# Mutating a minibinder against a Sphingobacterium SUKH-3 protein

The target is a SUKH-3 immunity protein of a toxin-antitoxin system from Sphingobacterium.

Target sequence: MKRITNSITSSHYIQSFAFDQVETYSLQRGEEYNAVIQMLKPERNGLKVRKEKRNNLTEIEEIRLSELDKLLGVTQYLIDDTGQFHFSSQRINTFQYDNEVVGLLKNILLTKTTDVPNWMCAPIYRDAIVLYNSSGEIVSALNICLSCEAMAIDSSNQVVADCSTYEMLRKFFQDVSHPIEI

Starting binder: QKRFSFDELFDILREALPDMSDATIERHLELFASGEPDERDVRDNRDAQRILAILRRLFGGGDFRFGPRR

A model of the two together, with the target as the first chain:
């Protein structure tokens, strides 16, 4: 019955990697993103109705409906299971490891996890952090939903953090020019 | 983004399903704790179907999950 998910603390997460560079990304927000979503919804609905009433979708249309179901009905991450960045993603910052901003981010994530938020939520990940090694390879991407107080690497791997960690992450992202809602 | 505590959802479900016992509501909320349940868990379970329908309306059809529960 159950989906199998693993969780680690934010402190364990940030200590698990050797990394030389950090990028921060915004995704799933803004006028252009909203316009795309508004165009996709009627397309999906049209294909769903045709399939349910006439069962006459071509192979190409079935593939398209599957893509639309993923874009509109499944939790999305900055980097998908094929390694592709989300279409709405925008890189906001790049920091080298020795930048004091990276030190601040690490300290935020190192906060001891004692009071974990327990909301039922459908996360929409709007902010993310990507860690790169010295060879320029991605070693991890951390997806963050500030409104749900939730973090995940992907659908199978969650990162749990203290309530205060999310408060500090909100200010952190605001301070580094992410378009955080007031 | 809508978020709800367990207790808030429990109260919403009690109000929406006055014929369903507290124990049944609690059991199904616990079953759904990791996200949307598997279709086999719901197929022949009318109480689960009724609860899931309400939850899907609350979250607009997206994947939903509780955080870790203690």
């Amino acid at each position: 019955m159950k989906r199998i998910t693993n969780s680690i603390t934010s402190s364990h997460y940030i200590q698990s990697f050797a990394f030389d560079q950090v990028e921060t990304y915004s995704l799933q927000r803004g006028e252009e993103y909203n316009a795309v979503i508004q165009m996709l919804k009627p397309e999906r609905n049209g294909l769903k109705v045709r399939k349910e009433k006439r069962n006459n979708l071509t192979e190409i249309e079935e593939i398209r409906l599957s893509e639309l179901d993923k874009l509109l009905g499944v939790t999305q991450y900055l980097i998908d299971d094929t390694g592709q960045f989300h279409f709405s993603s925008q890189r906001i910052n790049t920091f080298q490891y020795d930048n004091e901003v990276v030190g601040l981010l690490k300290n935020i994530l190192l906060t001891k996890t004692t009071d974990v938020p327990n909301w039922m939520c459908a996360p929409i990940y709007r902010d993310a952090i990507v860690l790169y090694n010295s060879s320029g390879e991605i070693v991890s991407a951390l997806n963050i939903c500030l409104s749900c107080e939730a973090m995940a690497i992907d659908s199978s791997n969650q990162v749990v953090a203290d309530c205060s960690t999310y408060e500090m992450l909100r200010k952190f992202f605001q301070d580094v020019s992410h378009p955080i809602e007031i | 983004q809508k978020r709800f505590s367990f207790d808030e959802l429990f109260d919403i479900l009690r109000e929406a399903l006055p014929d369903m016992s507290d124990a049944t509501i609690e059991r199904h909320l616990e079953l759904f704790a990791s996200g949307e349940p598997d279709e086999r868990d719901v197929r022949d379970n009318r109480d689960a179907q009724r609860i899931l329908a309400i939850l899907r309306r609350l979250f607009g059809g997206g994947d939903f999950r509780f955080g870790p529960r203690r």

Every structure described here, and every gain, loss or tie, is a computational estimate rather than a measurement.

## Round 1: Phe4Tyr/Arg65Gln

The binder's loop residues Phe4 and Arg65 form backbone hydrogen bonds with target Met120 and Cys121, respectively. Arg65 also touches target Pro123 and hydrogen-bonds to Gln158. Our model suggests that Phe4Tyr/Arg65Gln leaves recognition about the same, so the starting design remains the reference. All these hydrogen bonds survive, those of the backbone plausibly because they need no particular side chain.

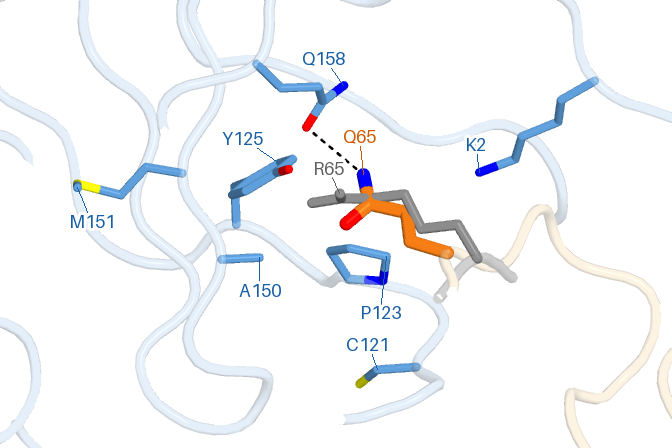
Arg65Gln near target Cys121, Pro123 and Gln158, with the old side chain gray, the new one orange and target residues blue. In every panel, a dashed line is a polar contact in that particular model; a bond that most other predictions lack is treated as absent in the text.

## Round 2: Arg65Gln

Here binder Arg65, which meets target Cys121, Pro123 and Gln158, changes alone. The variant should bind about as avidly as the reference, which stays. Gln65 keeps the first two contacts but loses Gln158, and binder Asp63 lets go of target Thr75. Arginine's charge appears dispensable here.

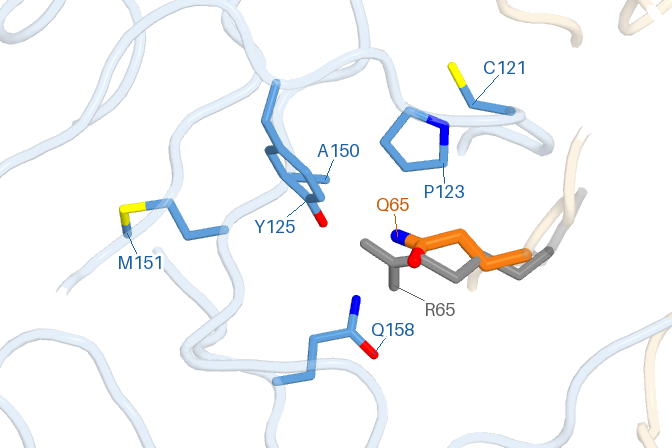
Arg65Gln with target Cys121, Pro123 and Gln158.

## Round 3: Arg3Glu/Gly61Ser

Binder Arg3, in a loop, lies against target Trp119 and Cys121, hydrogen-bonds to the Ser147 backbone and forms a salt bridge with Glu149. Binder Gly61 grazes target Gly73. With both mutations, the binder is predicted to underperform the reference, and they are dropped. No reliable pose emerges. Charge repulsion from Glu149 is a plausible cause, though Gly61Ser may contribute.

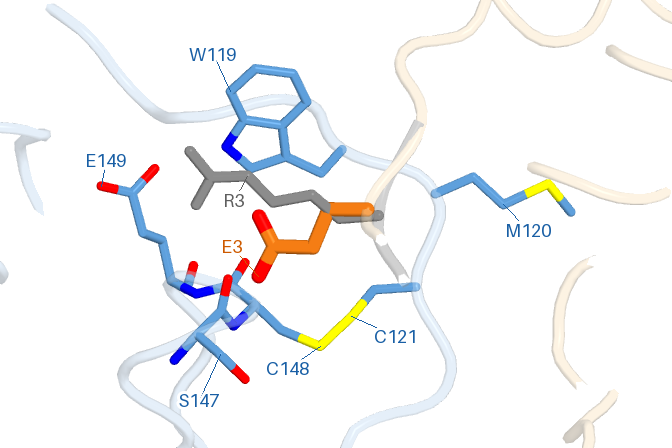
Arg3Glu, overlaid on the earlier design's pose, with target Trp119, Cys121, Ser147 and Glu149.

## Round 4: Asp63Glu

Binder loop residue Asp63 hydrogen-bonds to the backbone and side chain of target Thr75. Asp63Glu makes for an essentially unchanged binder in the prediction, and is not kept. The pose is uncertain, so the longer acid's contacts cannot be assigned.

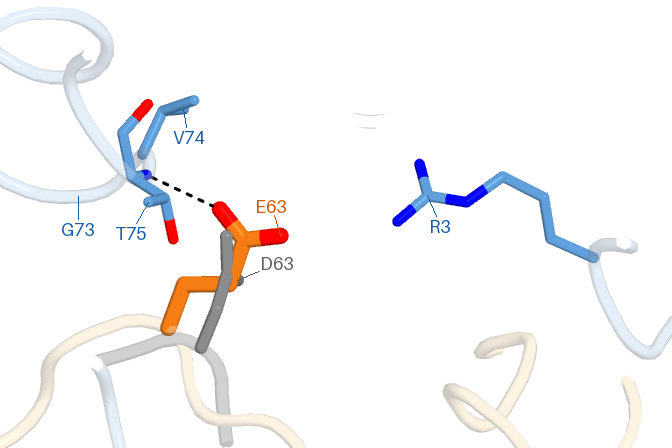
Asp63Glu with target Arg3, Val74 and Thr75.

## Round 5: Phe4Tyr

Binder Phe4 holds target Met120 through its backbone. Should the binder carry Phe4Tyr alone, its predicted affinity holds roughly steady, and the reference stands. The backbone bond persists, so the added hydroxyl seems to offer little. Binder Asp63 again releases target Thr75 without evident cost.

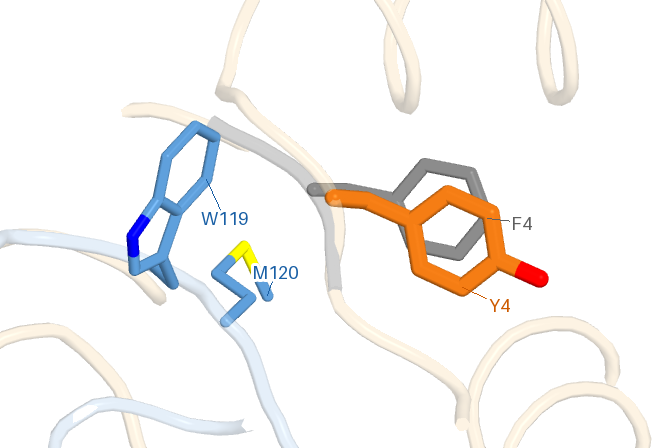
Phe4Tyr with target Trp119 and Met120.

## Round 6: His28Leu/Ala33Gln/Asp63Glu/Arg65Gln

His28 and Ala33, in the binder's second helix, have no stable target contact. Binder Asp63 bonds to target Thr75, and Arg65 meets Cys121, Pro123 and Gln158. Our model suggests that the four mutations together enhance recognition, and this variant becomes the reference.

Glu63 keeps the Thr75 bonds, touches target Val74 and forms a salt bridge with target Arg3. Gln65 retains Cys121 and Pro123, Gln33 brushes target Asn118, and Leu28 stays clear. Glutamate's reach may help, but neither Asp63Glu nor Arg65Gln helps alone, so the credit belongs to the combination.

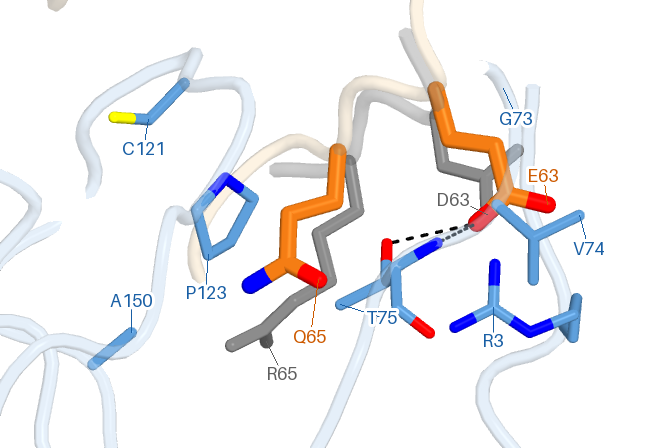
Arg65Gln and Asp63Glu with target Arg3, Val74, Thr75, Cys121 and Pro123.

## Round 7: Phe64Tyr

Binder Phe64 extends from a loop to rest among target Met1, Met120 and Ala122. The Phe64Tyr variant should bind less avidly than the reference and is set aside. Its pose is unresolved, but these nonpolar neighbors probably offer a hydroxyl poor compensation for leaving water.

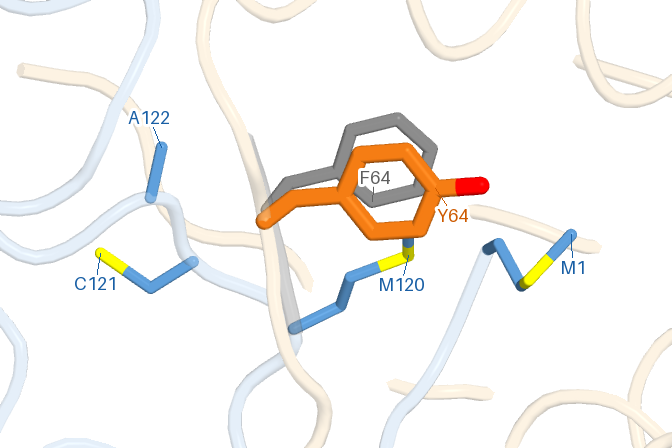
Phe64Tyr with target Met1, Met120 and Ala122.

## Round 8: Ser5Trp

Binder loop residue Ser5 sits against target Trp119. With Ser5Trp included, the binder is expected to fall far behind the reference, and serine stays. No dependable pose is found. A bulky indole may simply not fit where serine does.

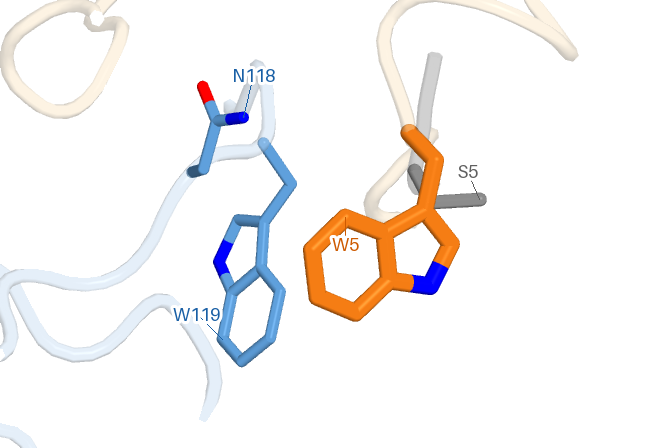
Ser5Trp with target Asn118 and Trp119.

## Round 9: Leu9Phe

Leu9, in the binder's first helix, touches target Met120. Leu9Phe makes for a worse predicted binder and is discarded. Phe9 still reaches Met120, but binder Leu55 and Phe59 lose it, and binder Phe32 loses target Met1. The larger ring seems to displace its hydrophobic neighbors.

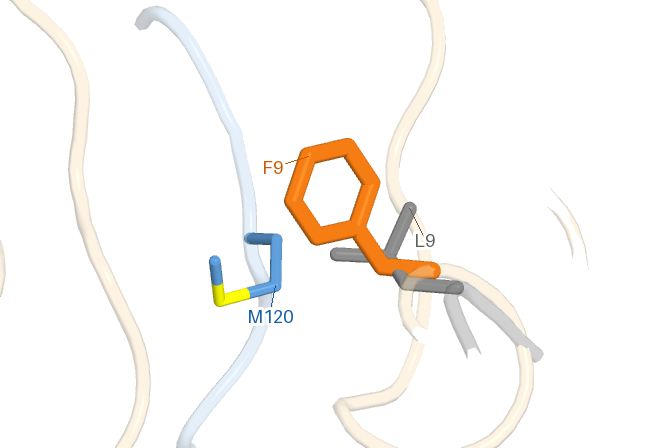
Leu9Phe with target Met120.

## Round 10: Gln65Phe

Binder Gln65 pairs with the backbone of target Cys121 and leans on Pro123. Should the binder carry Gln65Phe, its computed affinity falls, so glutamine is retained. Phe65 preserves both contacts, which leaves the loss unexplained, although the two residues that fare better here are both flexible and polar.

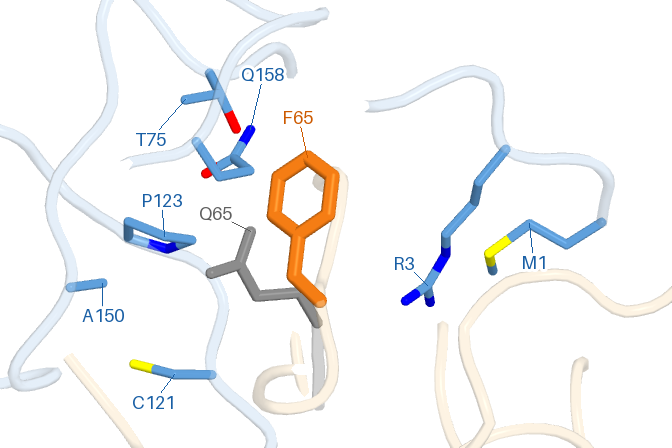
Gln65Phe with target Cys121, Pro123 and Gln158.

## Round 11: Glu36Gln/Phe64His

Binder loop residue Glu36 touches target Ile4, while binder Phe64 lies among target Met1, Met120 and Ala122. Our model suggests that the pair hinders recognition, and neither is kept. There is no trustworthy pose. As with tyrosine, a more polar ring may suit position 64 poorly, but Glu36Gln could share responsibility.

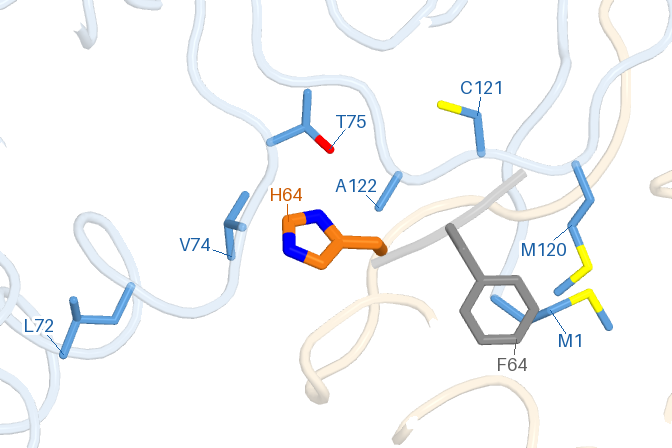
Phe64His, overlaid on the earlier design's pose, with target Met1, Met120 and Ala122.

## Round 12: Phe66Trp

Binder loop residue Phe66 contacts only target Met120. The binder with Phe66Trp should bind more avidly than the reference, which it replaces. Trp66 spans target Asn118, Trp119 and Met120, and binder Gln33 gains a hydrogen bond to Asn118. The broader ring likely covers more of this target loop.

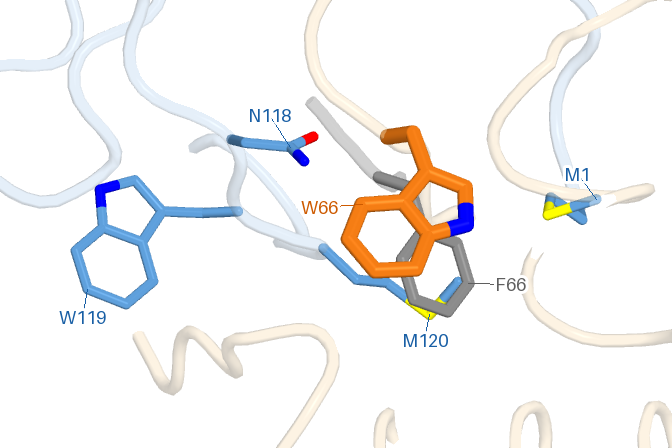
Phe66Trp with target Asn118, Trp119 and Met120.

## Round 13: Arg3Ala/Leu52Ile

Binder Arg3 engages target Trp119, Cys121, Ser147 and Glu149. Leu52, in the binder's fourth helix, skims target Met1. With both mutations, the binder is predicted to underperform the reference by a wide margin, and they are dropped. The pose is undetermined. Alanine can supply neither arginine's reach nor its charge, a likely cause, though Leu52Ile is not tested separately.

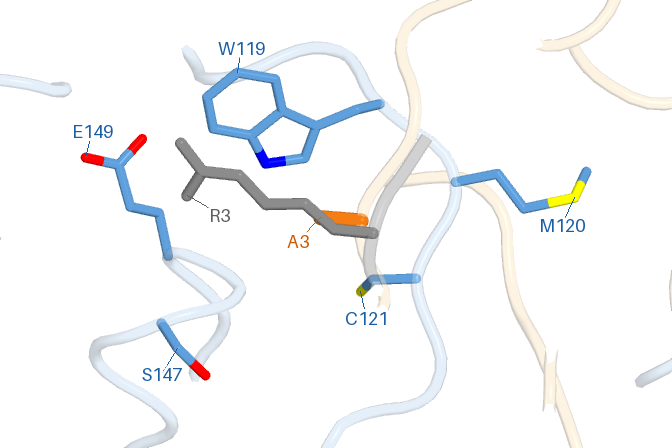
Arg3Ala with target Trp119, Cys121, Ser147 and Glu149.

## Round 14: Gly67Asn

Binder loop residue Gly67 makes a backbone hydrogen bond with target Trp119. Gly67Asn makes for a better binder in the model and joins the reference. Asn67 keeps that bond, nestles against target Pro117, Asn118 and Trp119, and hydrogen-bonds to the backbones of Trp119, Cys148 and Glu149. Its amide, both donor and acceptor, appears to satisfy groups that glycine cannot reach, although binder Trp66 gives up Asn118.

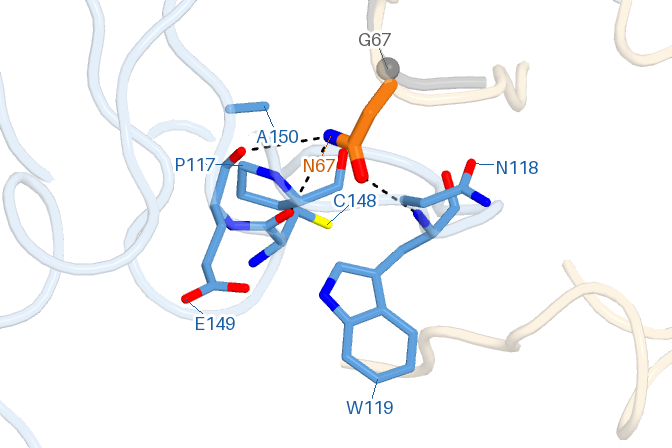
Gly67Asn with target Pro117, Asn118, Trp119, Cys148 and Glu149.

## Round 15: Asp22Pro

Asp22, in the binder's second helix, has no lasting target contact. Should the binder carry Asp22Pro, its expected affinity barely moves, and the reference is unchanged. Pro22 also lies away from the target, which probably explains the tie.

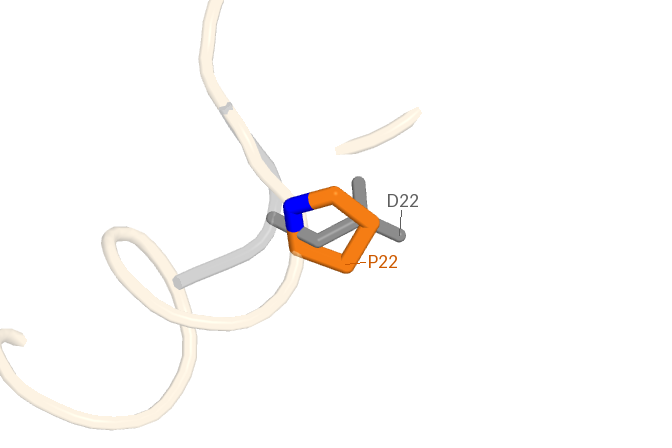
Asp22Pro, with no target residue close enough to be drawn.

## Round 16: Leu55Pro/Glu63Asp

Leu55, in the binder's fourth helix, touches target Met120. Binder Glu63 now contacts target Val74 and hydrogen-bonds to Gly73 and Thr75. Our model suggests that the pair severely hinders recognition, and it is rejected. No credible pose results. Aspartate and glutamate tie at position 63 in round 4, so a helix disrupted by proline is the likelier cause, though the effects are not separated.

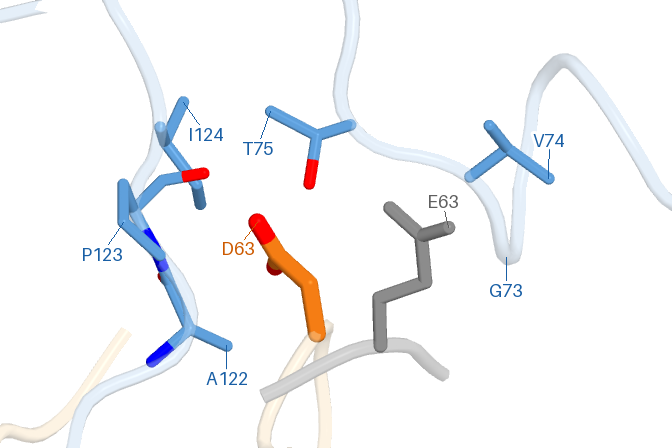
Glu63Asp, overlaid on the earlier design's pose, with target Gly73, Val74 and Thr75.

## Round 17: Pro37Met/Gly62Leu

Both positions lie in binder loops. Pro37 makes no consistent contact, and Gly62 only just reaches target Gly73. The double mutant should bind more avidly than the reference and takes its place. Leu62 settles against target Ala122, while the Met37 backbone hydrogen-bonds to target Arg3. Added nonpolar contact, a loop freed from proline's constraint, or both could account for the gain.

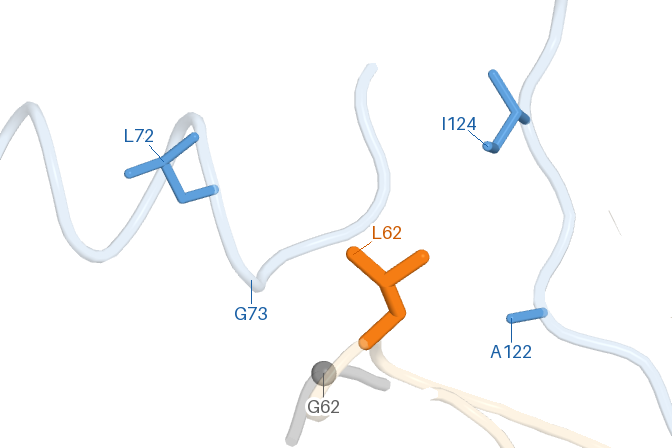
Gly62Leu with target Leu72, Gly73, Ala122 and Ile124.

## Round 18: Phe32Ser/Arg69Phe

Phe32, in the binder's second helix, touches target Met1. Binder loop residue Arg69 skirts target Val116, Pro117 and Asn118. With both mutations, the binder is predicted to track the reference closely, and neither is adopted. Ser32 still meets Met1, Phe69 grazes target Ser7, and binder Asn67 loses its bond to target Cys148. Both positions seem peripheral, though opposing effects could cancel.

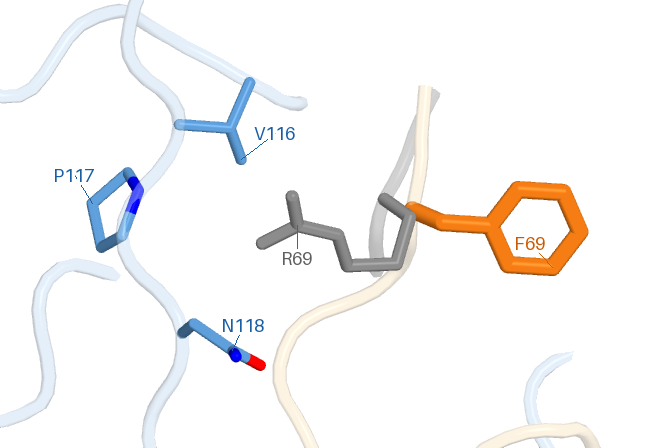
Arg69Phe with target Val116, Pro117 and Asn118.

## What the predictions favor

The best design comes from round 17 and carries His28Leu/Ala33Gln/Pro37Met/Gly62Leu/Asp63Glu/Arg65Gln/Phe66Trp/Gly67Asn. It is predicted to bind far better than the starting design, with a confidently modelled interface.

Final binder: QKRFSFDELFDILREALPDMSDATIERLLELFQSGEMDERDVRDNRDAQRILAILRRLFGGLEFQWNPRR

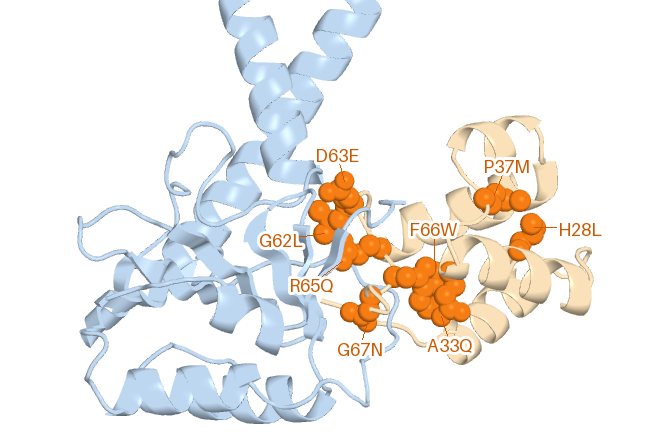
The whole final complex, with the target pale blue, the binder pale orange and side chains that differ from the start as orange spheres.

The predictions favor a binder that grips the target loop from Trp119 to Ala122, with backbone hydrogen bonds from binder positions 4, 65 and 67. Binder Leu9, Leu55, Phe59, Phe64 and Trp66 form a hydrophobic cluster around target Met120, and Leu62 extends it over Ala122. The clearest single gains come from a broad aromatic ring at 66 and an asparagine amide at 67.

Around this core, the models favor binder Arg3 opposite target Glu149, a small residue at 5, an acid at 63 beside target Thr75, and a flexible polar residue at 65. They disfavor added bulk at 5 and 9, tyrosine at 64 and phenylalanine at 65. On the less certain evidence of paired mutations, it also seems best to avoid replacing binder Arg3, placing histidine at 64 or putting proline into the helix at 55.